# Editing a minibinder against a Leptospira LigB-like protein

The binder covers a patch of the LigB-like protein from Leptospira interrogans where the start of the chain lies beside two loops and the strands adjoining them. The surface is made mostly of small or hydrophobic residues, with backbone groups available for hydrogen bonding.

Target sequence: MPAALVSISVSPTNSTVAKGLQENFKATGIFTDNSNSDITDQVTWDSSNTDILSISNASDSHGLASTLNQGNVKVTASIGGIQGSTDFKVTQALEHHHHHH

Starting binder, a helical design of 85 residues: SEEEREKIIKKFEELLEKVKKIGDENLALIVEYQIELVKEGNLEVAERLLKILEEQKWYEKDEKYKDVYKIMKEILKEAIEFLKQ

Structure prediction before any mutation:
């Protein structure tokens, strides 16, 4: 009997990133035979607010998120009726502090 | 009893038909897996699966899936009680 996907774990969890930076999300599938595998390229990625965070489903960049505006979003990875998600926060852009006077 | 086992299997088979109408092939495999657990008497595996399913919260707000997952978990709980006999 083939193994079936029973849950998806999204990482990193509950992360906070400054506006203008990127995040690489990973999806780990948990199967009926108690195995795990990286399914980042097989899930559909979704952001609850694409004005705050966009996330790629393009070939070669599945799970790559760009932070666009301050706020809170939920990031979801899904295959059919199986979902995993995490909250994510975008904070203000980092100031440039390379110089001391 | 074998009648009780067949009753539980029939509940899963009815659920499977609803899942097929949704068109979710992976969820259909999960239901079929549970039918096999009941046939084989795999109590430990059934208990582990219920624990995994109970840890998931996403379906509680999904109008497409919430009822199917609730029904599936109720049938699995019934199956576990049967298998403990």
């Amino acid at each position: 009997m083939p193994a079936a996907l029973v849950s998806i774990s999204v990482s990193p969890t509950n992360s906070t990133v400054a506006k203008g930076l990127q995040e690489n999300f990973k999806a780990t599938g948990i199967f009926t035979d108690n195995s795990n595998s990286d399914i980042t390229d097989q899930v559909t990625w979704d952001s609850s607010n694409t004005d705050i965070l966009s996330i790629s489903n393009a070939s070669d960049s599945h799970g790559l998120a760009s932070t666009l505006n301050q706020g809170n979003v939920k990031v979801t990875a899904s295959i059919g009726g199986i979902q995993g998600s995490t909250d994510f926060k975008v904070t203000q852009a980092l100031e440039h502090h390379h110089h001391h006077h | 009893s074998e009648e009780e086992r067949e009753k539980i299997i029939k509940k899963f088979e009815e659920l499977l038909e609803k899942v097929k109408k949704i068109g979710d092939e992976n969820l259909a495999l999960i239901v079929e897996y549970q039918i096999e657990l009941v046939k084989e008497g795999n109590l430990e595996v059934a208990e582990r699966l219920l624990k995994i399913l109970e840890e998931q919260k996403w379906y509680e707000k999904d109008e497409k899936y919430k009822d199917v997952y609730k029904i599936m978990k109720e049938i699995l709980k019934e199956a576990i009680e049967f298998l403990k006999q």

At the outset, the binder's second helix lies across the target's Met1, Ala4, Leu5, Val6 and Thr32, while its loops meet the target's Gly80 to Gln83. All structures and binding outcomes here are computer predictions, with nothing measured in the lab. Each step edits the reference, meaning the best design so far, and is compared with it.

Step 1. Y69F, in the binder's fourth helix, is predicted to boost binding. Tyr69 hydrogen-bonded to the backbone of the target's Gly81, whereas Phe69, lacking the hydroxyl, only grazes Gly81 and Ile82. The binder's Trp58 and Tyr65 also lose some packing, so the contacts don't explain the gain. The edit enters the reference.

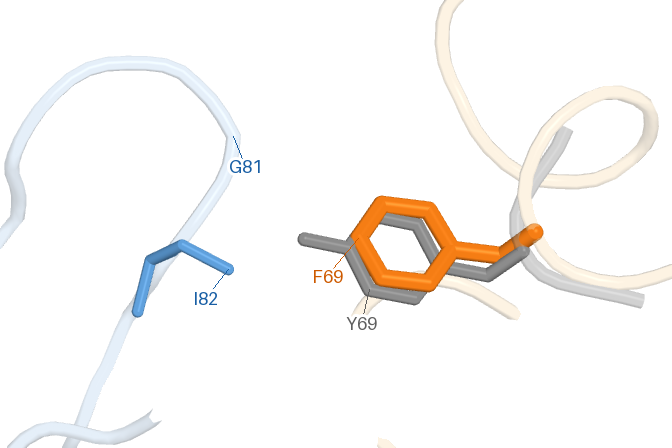
Y69F beside the target's Gly81 and Ile82, with the old side chain gray, the new one orange and target residues blue. The close-ups each come from a single predicted structure, whose polar contacts are dashed; only those that persist from model to model count as bonds in the text.

Step 2. With I30Q, in the second helix, predicted binding diminishes sharply. Ile30 rests against the target's Val6 and Ile82, and the glutamine version yields no reliable pose. A polar amide is probably a poor partner for those hydrophobic side chains. Ile30 stays.

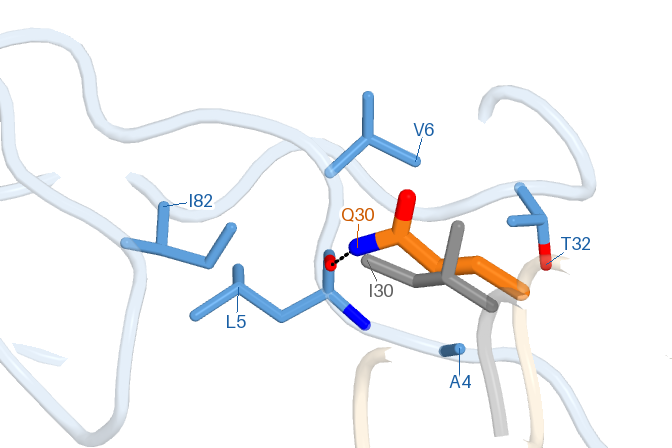
I30Q with the target's Ala4, Leu5, Val6, Thr32 and Ile82.

Step 3. L29E, one position earlier, is also predicted to diminish binding greatly. Leu29 covers the target's Pro2 and Ala4, whose nonpolar side chains offer nothing to offset a charge. That may be why the glutamate variant cannot be placed with confidence. The reference keeps its leucine.

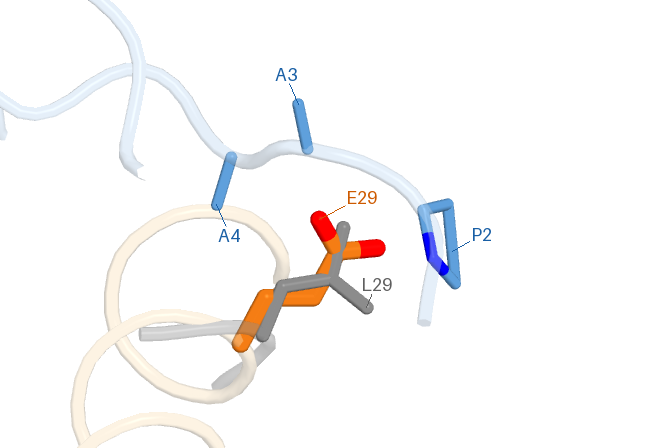
L29E near the target's Pro2, Ala3 and Ala4.

Step 4. Shortening a loop side chain with Q56N diminishes predicted binding. Gln56 makes only light contact with the target's Val6, Ser7 and Gln83 in this reference. Asparagine offers the same amide with less reach, but its complex is too uncertain to show whether that is the cause. The edit is dropped.

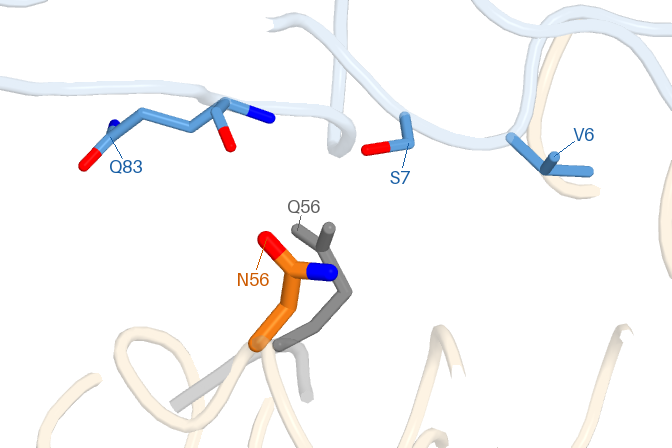
Q56N alongside the target's Val6, Ser7 and Gln83.

Step 5. I30T is predicted to diminish binding by a wide margin, and is discarded. Threonine branches like isoleucine but is smaller and carries a hydroxyl, and no dependable pose emerges. Together with step 2, this suggests that the target's Val6 and Ile82 need a substantial hydrophobic partner.

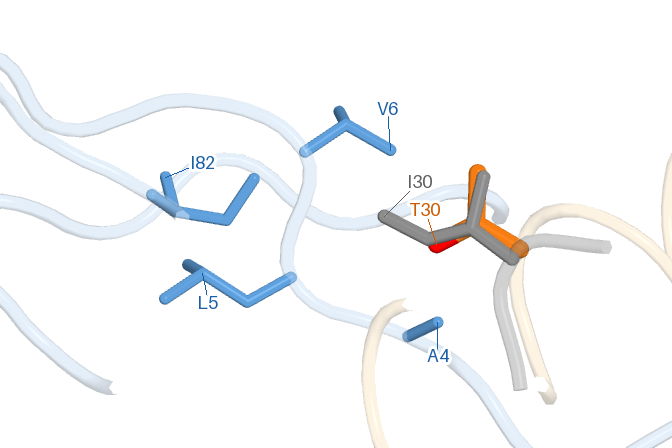
I30T with the target's Ala4, Leu5, Val6 and Ile82.

Step 6. The loop edit Y59N brings a predicted boost in binding and is kept. Tyr59 had no consistent contact, while Asn59 brushes the target's Gly81 and Gln83. Nearby in the binder, Gln56 gains a hydrogen bond to the target's Gln83 backbone and Tyr65 settles against Gly80, although Trp58 stops packing against Gly81 and Gln83. The benefit may lie in how the whole loop sits.

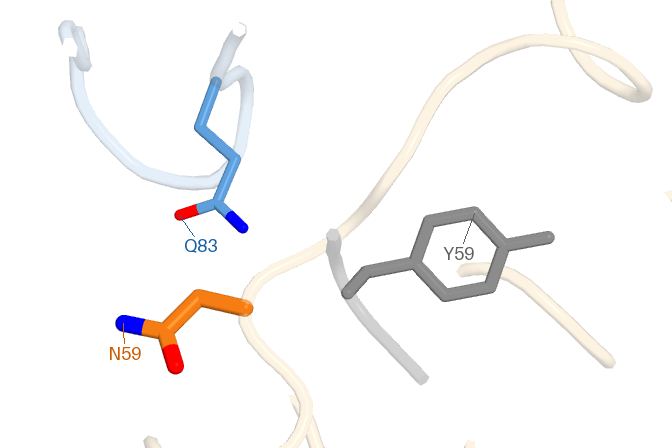
Y59N near the target's Gln83, with the old binder superimposed on the new pose.

Step 7. Made together, Q34Y, R48L and Q56L are predicted to diminish binding. Binder position 34, in the second helix, has no regular contact either way. Arg48, in the third, hydrogen-bonded to the target's Thr32 backbone, and Gln56 to Ser7 and the Gln83 backbone. Leucine side chains cannot make these bonds: Leu48 loses contact and Leu56 just skims the target's Val6. The missing bonds are a plausible cause, but no edit can be singled out, and none is kept.

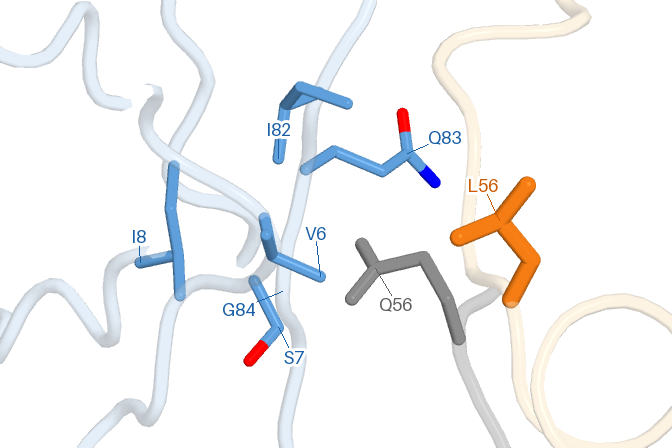
Q56L with the target's Val6, Ser7, Ile8, Ile82, Gln83 and Gly84.

Step 8. Predicted binding gets a boost from V45Q, in the third helix. Val45 had no lasting contact, and the longer, polar glutamine just reaches the target's Asn34, which may suit that polar neighbor. The target's Met1 also swaps binder partners, from Glu32 to Tyr33. These small shifts leave the reason uncertain, but Gln45 joins the reference.

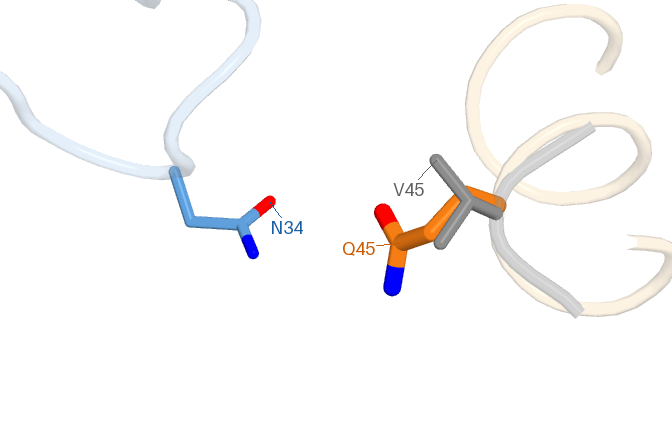
V45Q next to the target's Asn34.

Step 9. E36Q, in the second helix, leaves predicted binding essentially unchanged. Glutamate and glutamine both touch the target's Met1 lightly, so the charge seems to matter little here. The reference stands.

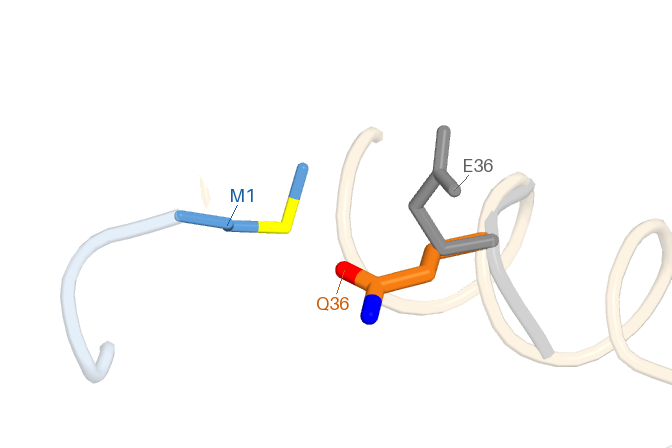
E36Q beside the target's Met1.

Step 10. The combination of Y33F, L49A and K57A diminishes predicted binding. Phe33 still lies against the target's Met1 and Thr32 but lacks tyrosine's hydrogen bond to the Thr32 backbone. In the third helix, Ala49 gives up leucine's contact with the target's Val6. In the loop, Ala57 removes a positive charge near the target's Lys74 and packs against Gln83. The binder's Glu36 and Phe69 gain packing too, yet the losses apparently weigh more. The effects cannot be separated, and the set is dropped.

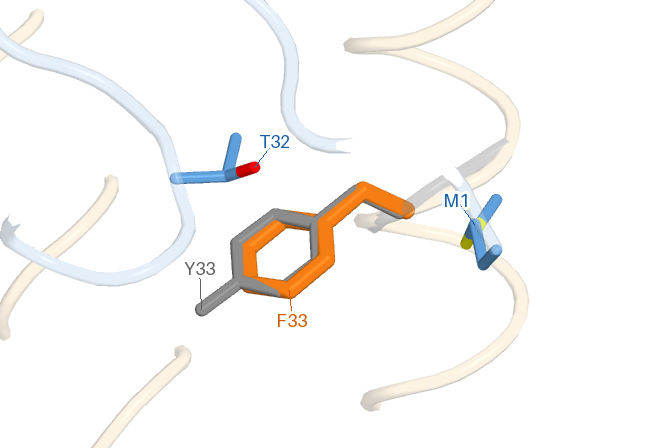
Y33F with the target's Met1 and Thr32.

Step 11. L29P is predicted to diminish binding severely. Where leucine covered the target's Pro2 and Ala4, proline hardly reaches Ala4. The binder's Asn26 also loses its hydrogen bond and packing with the target's Leu5, and Trp58 comes away from Ile82. Proline tends to disrupt helices, which could explain why the damage spreads. Leu29 remains.

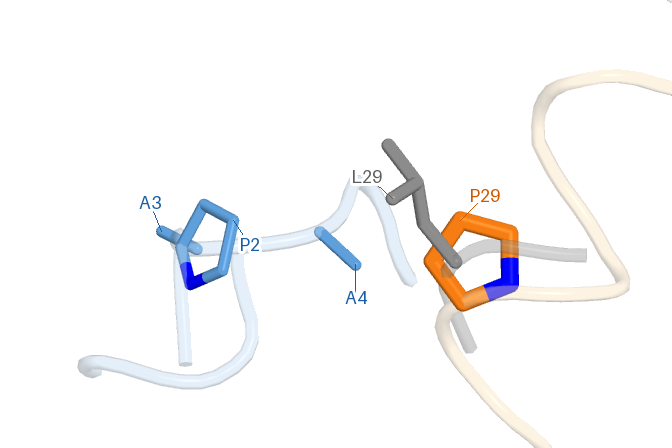
L29P near the target's Pro2, Ala3 and Ala4.

Step 12. Together, E36Q, Q56N and W58Y are predicted to boost binding, and all three are carried forward. Gln36 now packs against the target's Met1, while Asn56 gives up glutamine's hydrogen bonds and only brushes Ser7. In the loop, Tyr58 keeps tryptophan's contact with the target's Ile82 and trades a hydrogen bond to Gln83 for one to the Val6 backbone. The binder's Phe69 also closes onto Ile82. Since E36Q alone was neutral and Q56N alone was unfavorable in earlier references, W58Y is a tempting explanation, but it is never tested by itself.

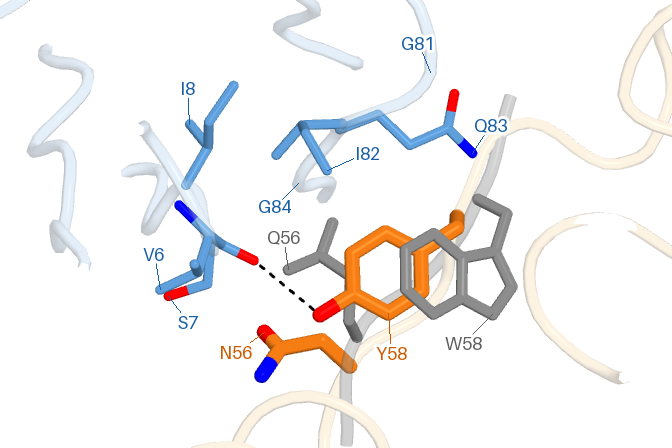
W58Y and Q56N with the target's Val6, Ser7, Ile8 and Gly81 through Gly84.

Step 13. N26R, in the second helix, greatly diminishes predicted binding and is set aside. Asn26 nestles against the target's Leu5 and hydrogen-bonds to its backbone, whereas the longer arginine lies against Ile79. The binder's Asn59 gains a bond to the Gly80 backbone, but Leu29 leaves the target's Pro2, Tyr33 loses its Thr32 bond and Phe69 leaves Ile82. The short amide appears to help hold the helix in place.

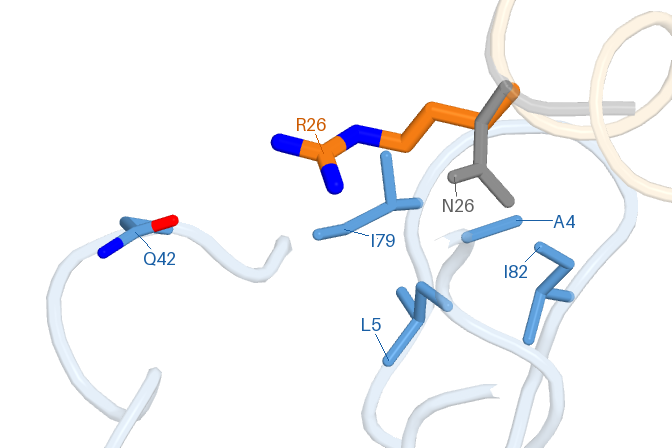
N26R with the target's Ala4, Leu5, Gln42, Ile79 and Ile82.

Step 14. For N59K, the prediction is diminished binding. In the reference, Asn59 sits against the target's Gly81, and their backbones share a hydrogen bond. With lysine, the binder adopts a different pose in which this residue meets the target's Asn34. A long, charged side chain may not suit the close approach to glycine. Asn59 is retained.

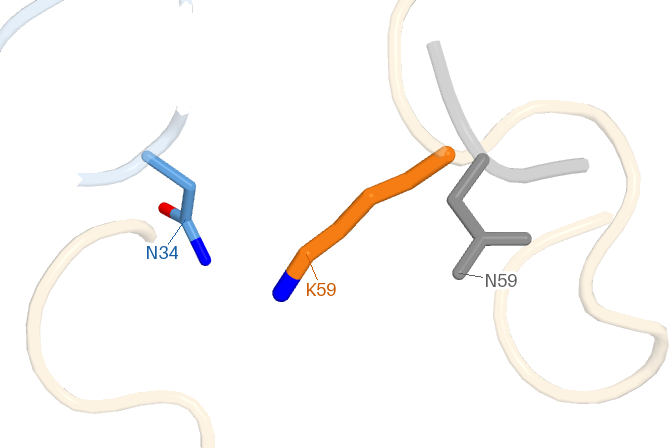
N59K by the target's Asn34, with the old binder superimposed on the new pose.

Step 15. N59D is likewise predicted to diminish binding. Aspartate is about asparagine's size, yet it loses the target's Gly81 and bonds through its own backbone to Gln83. The binder's Asn56 gains hydrogen bonds to Ser7 and the Val6 backbone, while Tyr58 loses its Val6 bond. Position 59 seems to favor a small, neutral side chain, and the reference is unchanged.

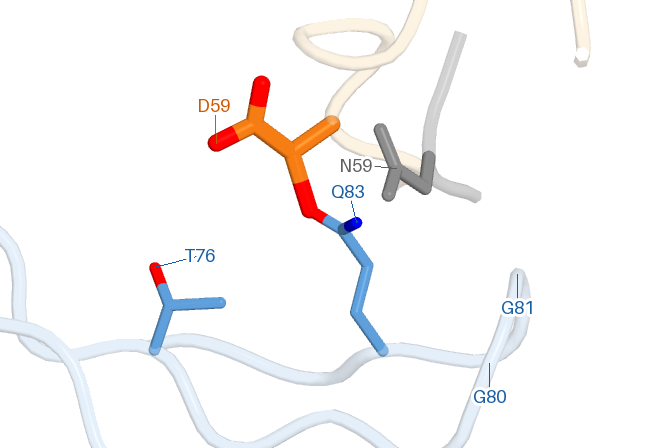
N59D with the target's Thr76, Gly80, Gly81 and Gln83.

Step 16. Predicted binding diminishes with Y33L, in the second helix. Leucine still meets the target's Thr32, but loses tyrosine's hydrogen bond to that backbone and its contact with Met1. A new bond from the binder's Asn56 to the target's Ser7 apparently does not compensate. Tyr33 stays.

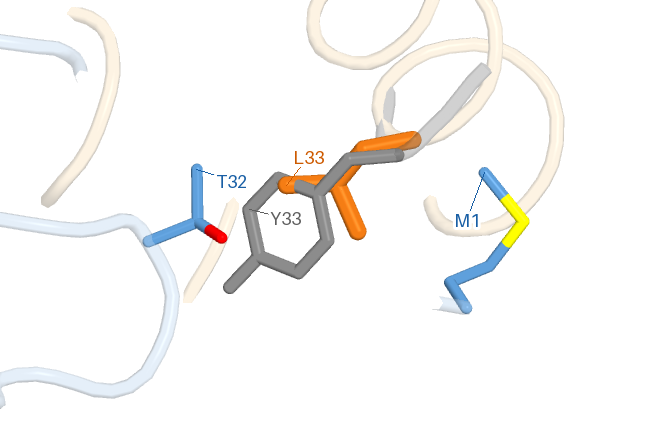
Y33L beside the target's Met1 and Thr32.

Step 17. Y33Q, too, is predicted to diminish binding and is not adopted. Glutamine keeps packing against the target's Met1 and Thr32, and hydrogen-bonds to Thr32 and the Pro2 backbone. Elsewhere, the binder's Asn56 packs against Ser7, but Leu49 and Tyr58 lose their contacts with the target's Val6. Good local bonding may come at the cost of the fit farther away.

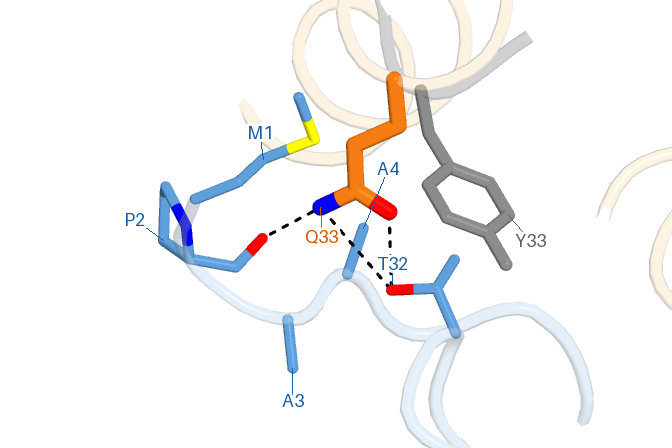
Y33Q with the target's Met1 through Ala4 and Thr32.

The best design overall comes from step 12 and carries E36Q, V45Q, Q56N, W58Y, Y59N and Y69F. It has a confidently modelled interface and is predicted to bind far better than the starting design.

Final binder: SEEEREKIIKKFEELLEKVKKIGDENLALIVEYQIQLVKEGNLEQAERLLKILEENKYNEKDEKYKDVFKIMKEILKEAIEFLKQ

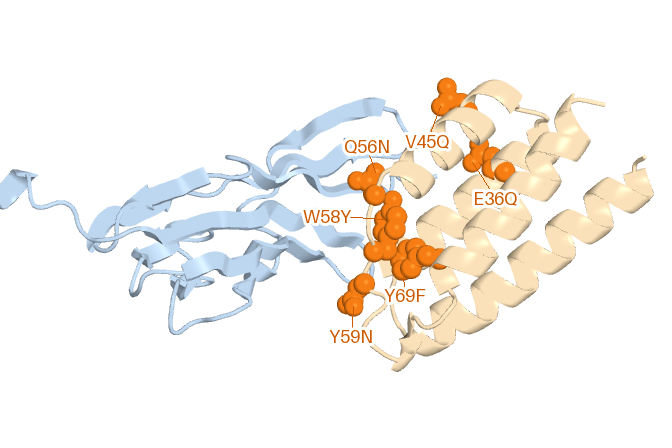
The whole final complex, with the target pale blue, the binder pale orange and side chains that differ from the start as orange spheres.

What does this target want from a binder? The predictions favor hydrophobic cover for its nonpolar patch: Leu29 over the target's Pro2, Ile30 across Val6 and Ile82, and Leu49 and Ile52 against Val6. They also favor hydrogen bonds to its backbone, from a compact Asn26 to Leu5 and from Tyr33 to Thr32, with that tyrosine's ring covering Met1.

Around the target's Gly80 to Ile82, the favored design places aromatics at binder positions 58, 65 and 69, with phenylalanine preferred over tyrosine at 69. Tyr58 also bonds to the Val6 backbone, and Asp24 and a small, neutral Asn59 bond to that of Gly81. Polar Gln45 and Arg48 suit the edge by the target's Asn34, although Arg48 is never tested alone.

The predictions argue against polar replacements at binder position 30, glutamate or proline at 29, arginine at 26, either charge at 59, and leucine or glutamine at 33.